# Side-chain swaps in a nanobody directed at FliS

The target was the flagellar secretion chaperone FliS from Gammaproteobacteria.

Target sequence: MFTEESGFDAYQQVDVEAQAAAASPYQLVLMLIEGFLDTLTRAEGHMEAKRFKEKGEAIARCLDIIGGLNSALDMERGGEMAEQMNRLYDFCSLRLFEASTGNDATKLAEVREVMTNIQEGWKNFGVAHGNN

Starting nanobody, numbered sequentially along the chain: QVQLQESGGGSVQAGGSLTLSCAASGYTYSIKIMGWFRQAPGKENEGVAAISLSLGLTTYADSVKGRFTISRDNAKDTVYLRMNSLKPEDTAIYYCASSDRPGAPFEEFDYWGQGTQVTVSS

Here is the predicted structure of the unmutated complex.
């Protein structure tokens, strides 16, 4: 479970003013995680159906999203939480790469578990701060 | 078009080491992943190792983990497979392959080299 203070400090300021004006930094992270999980579900379905080209495209998109979340971390201000998030995102990137090259659904399941836990931590942070 | 050329194959005694090289030429800026495959006599093609050129991530077949290392030249046109603690079961034709798609599975790499023979004697 992520702490409330660490959640705010874990990500760098987003320098896209129009997008930031439309949604809080909290909401932007949540939208990216939700997009990641939706795309992962598509990759799982494609892998099961042996549509390997479509699976590879979906996993590539997952890697793009998680790379964006990882690069947005403020390692200087985010402290221990940013370091933990960085390690979790690195783990997921490696597992995604392994799952894709080997068509290994068990590694996609590991990634889903990690990202779902992160999502739940972020949602709990949002409830505590009234960002539902 | 991407063209791939393997080198470094040969014969070695069990327990020995070899390093394979794969030089890429042509439209190499499009390459997102490179890998090594092998085909032993009477067996199907097997993915051995792959490296993401954009992310630096590597993966290995279970049969070679801890013994083989895939790496790239910082000049970005050459990939290596360092093979240590070689076993007779590693005897195969080794192929370099690449894909322009970072999520490509081993079965769907786009470009392939000619292959280089590795023979490991007891």
């Amino acid at each position: 479970m992520f702490t409330e203070e660490s959640g705010f400090d874990a990500y760098q300021q987003v320098d896209v003013e129009a997008q930031a004006a439309a949604a809080s930094p909290y909401q932007l992270v949540l939208m990216l995680i939700e997009g990641f999980l939706d795309t992962l579900t598509r990759a799982e379905g494609h892998m099961e159906a042996k549509r390997f080209k479509e699976k590879g495209e979906a996993i590539a998109r997952c890697l793009d999203i998680i790379g964006g979340l990882n690069s947005a971390l403020d390692m200087e201000r985010g402290g221990e939480m940013a370091e933990q998030m960085n390690r979790l995102y690195d783990f997921c990137s490696l597992r995604l790469f392994e799952a894709s090259t080997g068509n290994d659904a068990t590694k996609l399941a590991e990634v889903r578990e990690v990202m779902t836990n992160i999502q739940e931590g972020w949602k709990n942070f949002g409830v505590a701060h009234g960002n539902n | 078009q991407v063209q791939l050329q393997e080198s470094g194959g040969g014969s070695v005694q069990a327990g020995g080491s070899l390093t394979l090289s794969c030089a890429a030429s042509g439209y190499t800026y499009s390459i997102k992943i490179m890998g090594w495959f092998r085909q032993a006599p009477g067996k199907e093609n097997e993915g051995v190792a792959a490296i993401s050129l954009s992310l630096g991530l590597t993966t290995y077949a279970d049969s070679v983990k801890g013994r083989f290392t895939i790496s790239r030249d910082n000049a970005k046109d050459t990939v290596y497979l360092r093979m240590n603690s070689l076993k007779p079961e590693d005897t195969a034709i080794y192929y370099c392959a690449s894909s322009d798609r970072p999520g490509a599975p081993f079965e769907e790499f786009d470009y392939w080299g000619q292959g280089t023979q590795v023979t490991v004697s007891s």

All structures and changes in binding described here were predicted, not measured.

## 1. Mutant p.Leu57Ala

The swap p.Leu57Ala shortened a leucine in the binder's CDR2 loop that lay against Ser93, Leu94 and Phe97 of FliS. In summary, the prediction was a setback, and the starting design remained the reference. The mutant could not be placed confidently on the target. Alanine probably lacked the reach to cover this largely nonpolar stretch of helix.

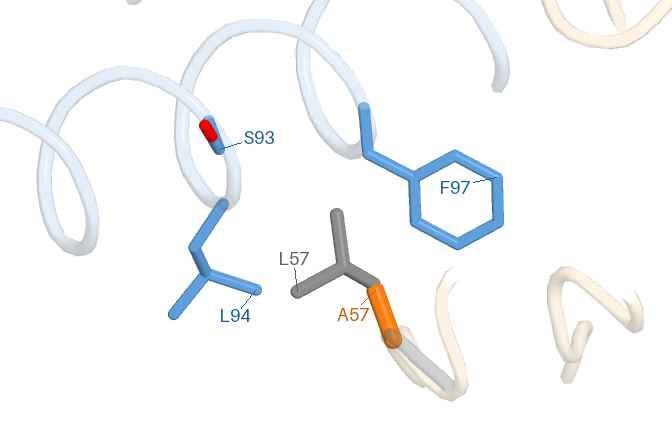
The p.Leu57Ala swap laid onto the reference pose, with the old side chain gray, the new one orange, and target Ser93, Leu94 and Phe97 blue. Dashes in these pictures mark polar contacts in a single prediction; the text counts only contacts that most of the models share.

## 2. Mutant p.Pro102Met/p.Gly103Phe

Two neighbors in CDR3 changed together: Pro102, which grazed target Ala60 and Phe97, and Gly103, whose backbone hydrogen-bonded to target Ser100. Predicted binding went down, and both swaps were dropped. No reliable pose emerged. Proline restricts a backbone, whereas glycine permits unusual turns, so either replacement could have reshaped the loop.

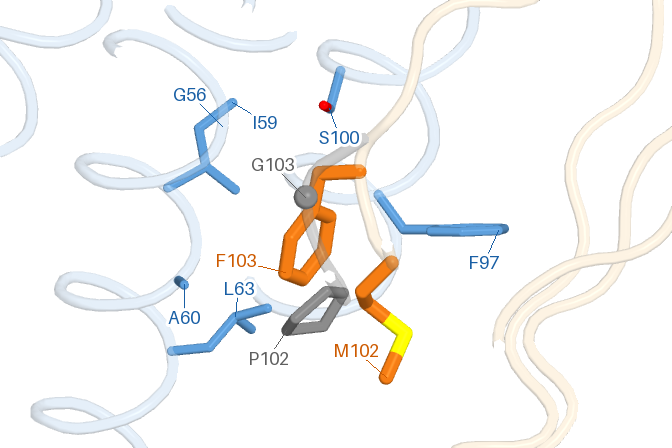
The p.Pro102Met/p.Gly103Phe swaps with target Gly56, Ile59, Ala60, Leu63, Phe97 and Ser100.

## 3. Mutant p.Pro105Leu

Leucine replaced Pro105 of CDR3, which rested on target Phe52. The computed verdict was reduced binding, so proline stayed. The mutant's placement was uncertain. A proline ring can sit snugly against an aromatic face while stiffening its own loop, and leucine presumably supplied nonpolar surface without that shape or restraint.

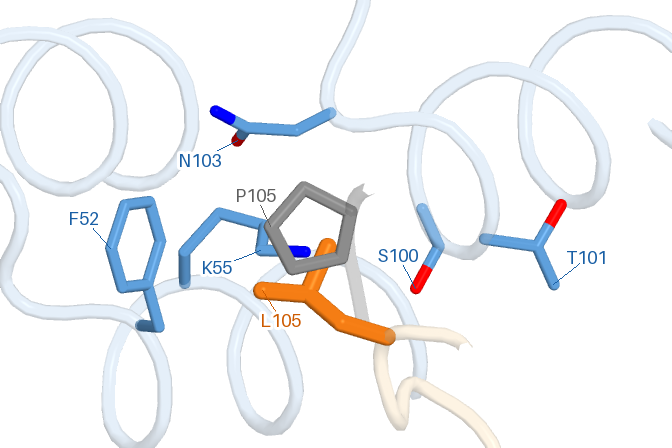
The p.Pro105Leu swap with target Phe52, Lys55, Ser100, Thr101 and Asn103.

## 4. Mutant p.Leu57Met/p.Pro105Ile

This mutant altered both the binder's Leu57, which covered target Ser93, Leu94 and Phe97, and its Pro105, which met target Phe52. The predicted consequence for complex formation was a large loss, and the reference stood. No dependable complex was obtained. Both replacements were hydrophobic, suggesting that shape mattered at one or both sites, although their effects could not be separated.

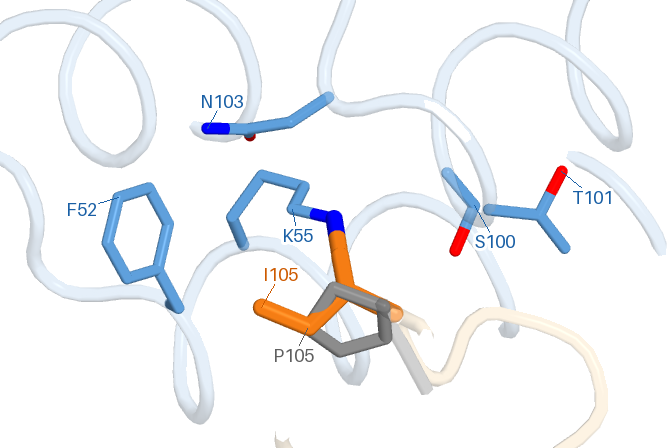
The p.Pro105Ile swap with target Phe52, Lys55, Ser100, Thr101 and Asn103.

## 5. Mutant p.Ser52Asp/p.Asp100Thr/p.Phe106Trp

Of the binder residues changed here, Ser52 in CDR2 touched target Phe97, Asp100 in CDR3 had no lasting contact, and Phe106 in CDR3 lay against target Thr101, sharing a backbone-to-backbone hydrogen bond with it. Put simply, the mutant was predicted to stick more tightly, and it became the reference.

Asp52 and Trp106 kept their predecessors' contacts, while Thr100 still had no regular partner. The larger indole may have covered target Thr101 better, or the other swaps may have settled the loops, but none could be credited alone.

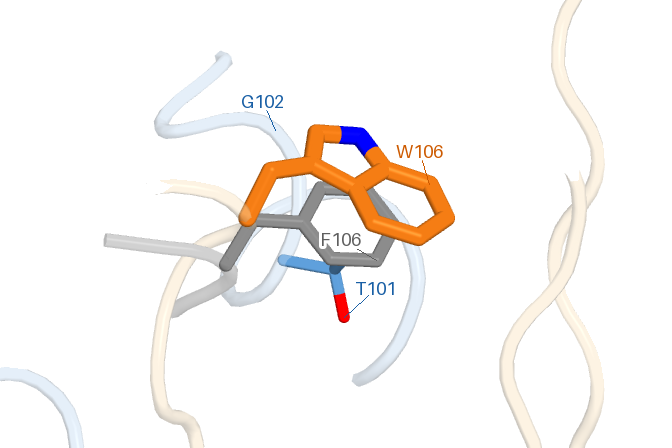
The p.Phe106Trp swap with target Thr101 and Gly102.

## 6. Mutant p.Pro105Met/p.Glu107Trp

These CDR3 swaps replaced Pro105, seated on target Phe52, and Glu107, which in the reference only brushed target Asn103. The computed change in binding was a decrease, and neither was kept.

Met105 reached target Phe52, Thr101 and Asn103, while Trp107 remained marginal to Asn103. The wider contacts did not explain the result. Loss of proline's rigidity or glutamate's charge may have outweighed them.

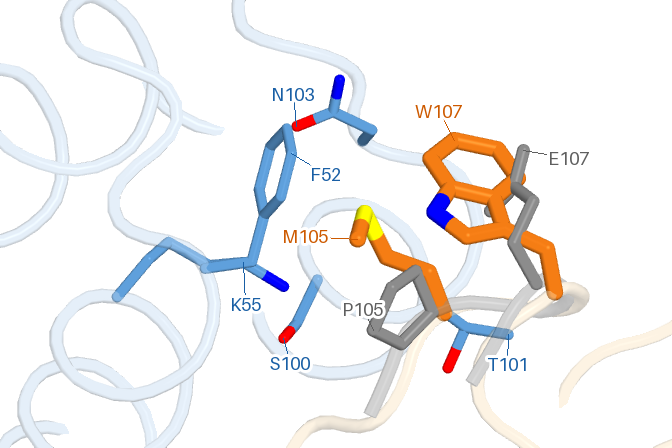
The p.Pro105Met/p.Glu107Trp swaps with target Phe52, Lys55, Ser100, Thr101 and Asn103.

## 7. Mutant p.Ile33Val

The swap p.Ile33Val trimmed one carbon from a CDR1 side chain that pressed against target Phe97. The prediction amounted to a severe setback, and isoleucine was retained. The mutant had no well-defined position on FliS. Since valine preserves both branching and hydrophobicity, the extra reach of isoleucine was probably what mattered.

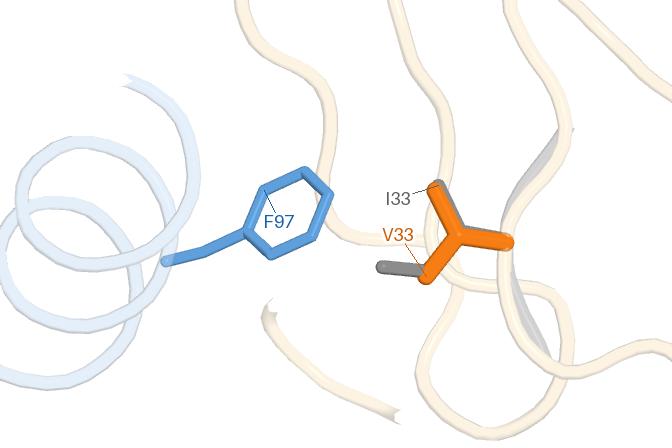
The p.Ile33Val swap with target Phe97.

## 8. Mutant p.Asp110Glu

Glutamate replaced Asp110, a CDR3 residue with no persistent contact with FliS. Modelled binding went up, making this mutant the reference.

Glu110 likewise had no steady partner, but the binder's Pro105 now also lay against target Asn103. The longer acidic side chain may have adjusted the loop indirectly, though its own contacts offered no explanation.

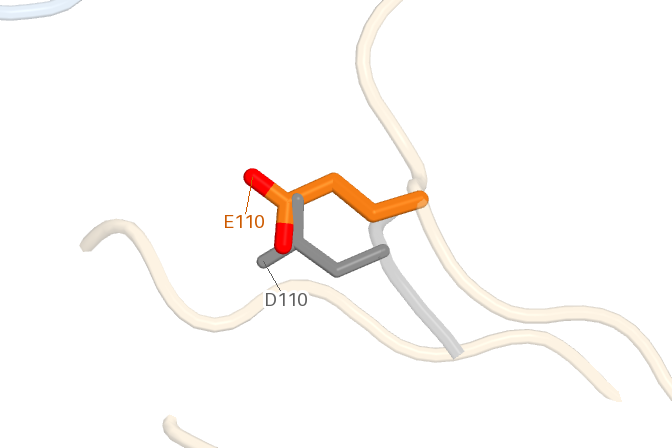
The p.Asp110Glu swap, with no target residue near enough to be drawn.

## 9. Mutant p.Gly103Asp

Aspartate was introduced at the binder's Gly103, whose backbone in this reference hydrogen-bonded to target Lys55 and Ser100. The predicted verdict was sharply reduced binding, and glycine stayed. No trustworthy pose was found. Together with the earlier phenylalanine-containing mutant, this suggested that the loop's close approach left little room for a side chain or required a conformation favored by glycine.

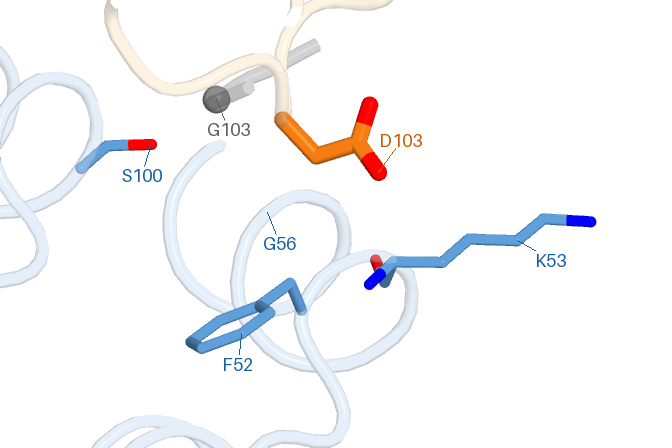
The p.Gly103Asp swap with target Phe52, Lys53, Gly56 and Ser100.

## 10. Mutant p.Asp52Gly/p.Leu57Ile/p.Pro105Val

Before these swaps, the binder's Asp52 met target Phe97, its Leu57 spanned target Leu63, Ser93 and Phe97, and its Pro105 touched target Phe52 and Asn103. For complex formation, the expected consequence was a heavy loss, and the set was discarded.

The binding geometry was unresolved. No single swap could be blamed, but the result agreed with earlier signs that other aliphatic residues substituted poorly for Leu57 and Pro105.

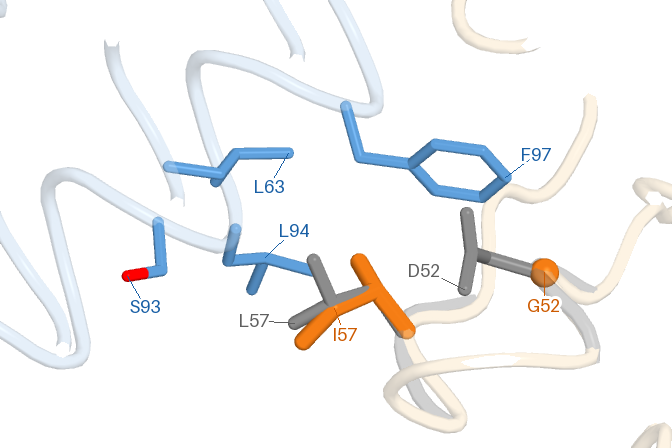
The p.Asp52Gly/p.Leu57Ile swaps laid onto the reference pose, with target Leu63, Ser93, Leu94 and Phe97.

## 11. Mutant p.Leu55Trp/p.Trp106Gly

This pair enlarged Leu55 of CDR2, which leaned on target Leu63, and removed the side chain of the binder's Trp106, the partner of target Thr101. In plain terms, the mutant was expected to hold FliS far less tightly, and it was set aside.

Trp55 hydrogen-bonded to target Asp64 and lay against Asp64 and Gly67. Gly106, however, kept neither the packing nor the backbone bond with target Thr101. The binder's Pro105 also parted from target Phe52 and Asn103, and its Thr59 from target Glu98. Removing one indole may have released CDR3, or adding the other may have tilted the nanobody.

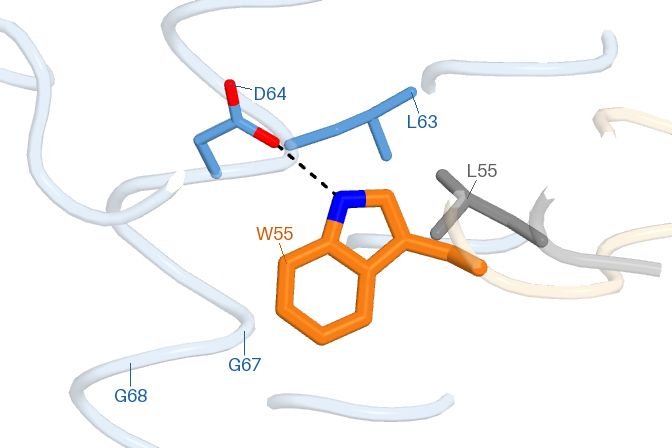
The p.Leu55Trp swap with target Leu63, Asp64, Gly67 and Gly68.

## 12. Mutant p.Glu107Ile

Isoleucine replaced the binder's Glu107, which made only glancing contact with target Asn103. The predicted change in binding was a steep decrease, so glutamate remained. The complex could not be modelled with confidence, and so slight a contact hardly explained the loss. Charge or backbone preference at this position may have helped to organize CDR3.

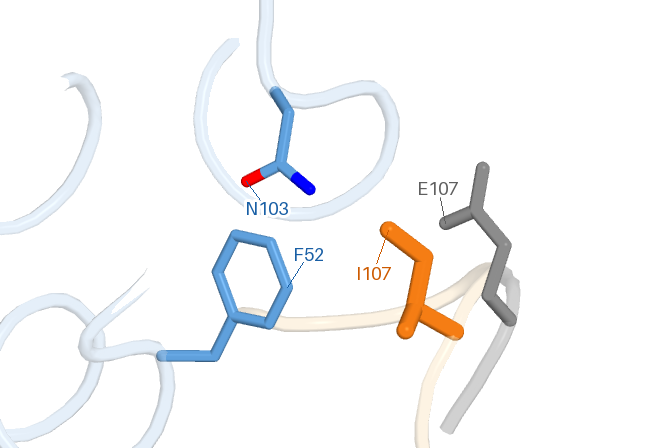
The p.Glu107Ile swap laid onto the reference pose, with target Phe52 and Asn103.

## 13. Mutant p.Ile33Val/p.Thr58Pro/p.Ala104His

The binder's Ile33, resting on target Phe97, changed along with two peripheral residues. Thr58 of CDR2 skimmed target Leu94, Phe97 and Glu98, and Ala104 of CDR3 skimmed target Ser100 and Thr101. Overall, the prediction was a major setback, leaving the reference unchanged.

No convincing pose resulted. Because p.Ile33Val had been very costly alone, little could be inferred about its companions.

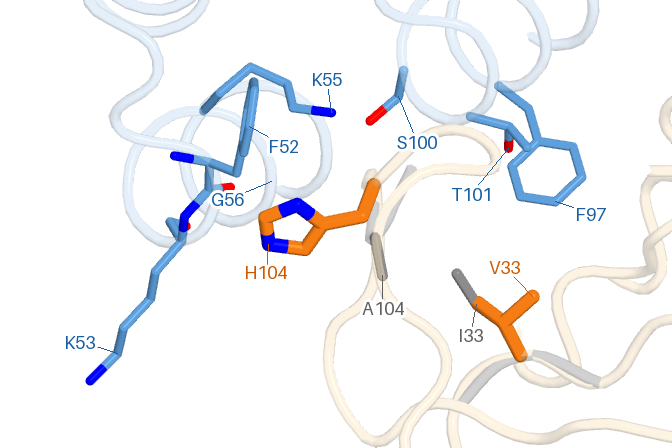
The p.Ile33Val/p.Ala104His swaps laid onto the reference pose, with target residues including Phe52, Phe97, Ser100 and Thr101.

## 14. Mutant p.Thr58Met/p.Ala104Tyr

Larger residues replaced the binder's Thr58, at the fringe of target Leu94, Phe97 and Glu98, and its Ala104, at the fringe of target Ser100 and Thr101. Computed binding went down markedly, and neither swap was adopted.

Met58 only grazed target Leu94 and Phe97, Tyr104 met target Lys53, and Trp106 gained a hydrogen bond to the backbone of target Thr101. Meanwhile, the binder's Leu57, Thr59 and Pro105 lost their packing against target Leu63, Thr101 and Asn103, respectively. Added bulk at the rim apparently unseated more valuable contacts.

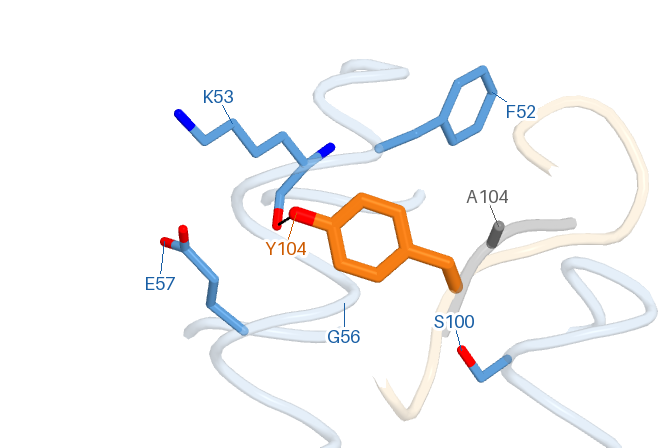
The p.Ala104Tyr swap with target Phe52, Lys53, Gly56, Glu57 and Ser100.

## 15. Mutant p.Asp52Val/p.Leu55Ile/p.Thr58Phe

All three swaps fell in CDR2, where Asp52 contacted target Phe97, Leu55 contacted target Leu63, and Thr58 lightly touched target Leu94, Phe97 and Glu98. The modelled verdict was greatly reduced binding, and the reference was kept.

The mutant's orientation remained uncertain. Branching close to the backbone at binder positions 52 and 55, or the ring at 58, may have distorted the loop despite its greater hydrophobicity.

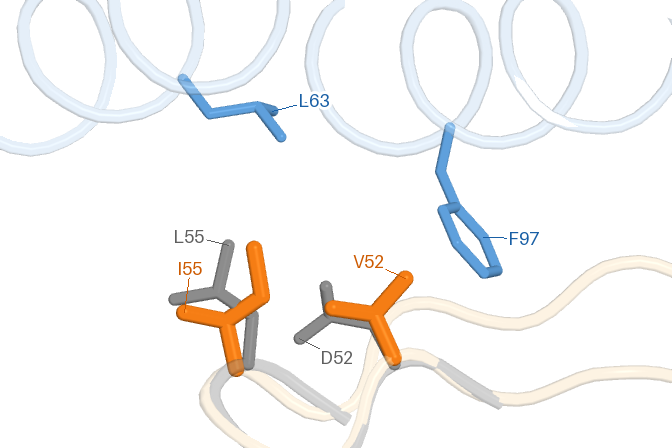
The p.Asp52Val/p.Leu55Ile swaps laid onto the reference pose, with target Leu63 and Phe97.

## 16. Mutant p.Leu55Arg/p.Glu110Asp

Arginine replaced the binder's Leu55, which lay on target Leu63, while its Glu110, lacking a steady partner, reverted to aspartate. The predicted consequence for complex formation was a gain, and this mutant became the reference.

Arg55 preserved the contact with target Leu63, hydrogen-bonded to the backbone of target Ala60 and formed a salt bridge with target Asp64. Asp110 made no lasting contact. The design differed only by Arg55 from mutant 5, which the outgoing reference had already surpassed, so arginine was the likely source of the gain. Its aliphatic stem apparently did leucine's work while its charged tip reached polar partners.

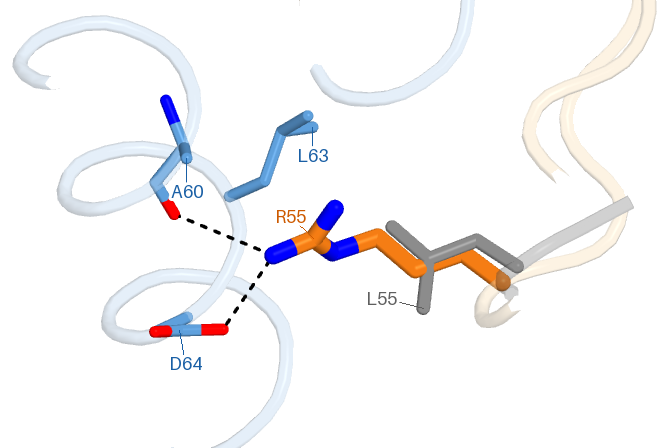
The p.Leu55Arg swap with target Ala60, Leu63 and Asp64.

## 17. Mutant p.Ile33Ala/p.Gly103Phe

These swaps shortened the binder's Ile33, which abutted target Phe97, and added a ring at its Gly103, whose backbone bonded to target Lys55 and Ser100. Simply stated, the mutant was predicted to stick much less tightly, and it was not retained. No credible pose was obtained. Lost packing and a crowded loop could both have contributed, in keeping with the single swaps at these positions.

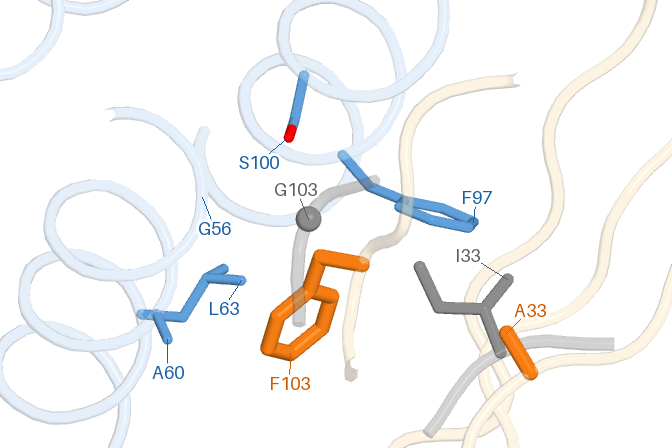
The p.Ile33Ala/p.Gly103Phe swaps with target Gly56, Ala60, Leu63, Phe97 and Ser100.

## The final design and the preferences of FliS

The best design was mutant 16, which carried p.Ser52Asp/p.Leu55Arg/p.Asp100Thr/p.Phe106Trp relative to the start. Its predicted binding was far better than that of the starting nanobody, and its interface was modelled confidently.

Final sequence: QVQLQESGGGSVQAGGSLTLSCAASGYTYSIKIMGWFRQAPGKENEGVAAIDLSRGLTTYADSVKGRFTISRDNAKDTVYLRMNSLKPEDTAIYYCASSTRPGAPWEEFDYWGQGTQVTVSS

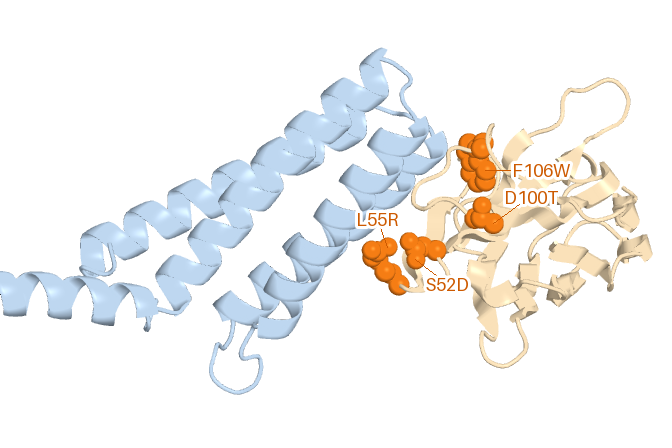
The final complex, with FliS pale blue, the nanobody pale orange, and side chains differing from the start as orange spheres.

The predictions favored a closely fitted cluster around target Phe97, formed by the binder's Ile33, Asp52, Leu57 and Thr59. The full nonpolar reach of Ile33 and Leu57 appeared important, whereas Asp52 was tested only in combination and Thr59 was never varied. Beside this cluster, arginine at binder position 55 suited the adjacent nonpolar Leu63 and acidic Asp64 of FliS.

In CDR3, the predictions favored Gly103 for backbone bonding to target Lys55 and Ser100, and Pro105 against target Phe52, which the binder's unvaried Glu108 also touched. Every improved design had the aromatic Trp106 against target Thr101 and kept the acidic Glu107, despite its scant contact.

The changes to avoid, by these predictions, were shortening the side chains around target Phe97, replacing the binder's Gly103 or Pro105, making its Glu107 hydrophobic, and adding bulk at its positions 58 and 104 together. New contacts were favored where they extended the existing fit, and did not compensate where established contacts were lost.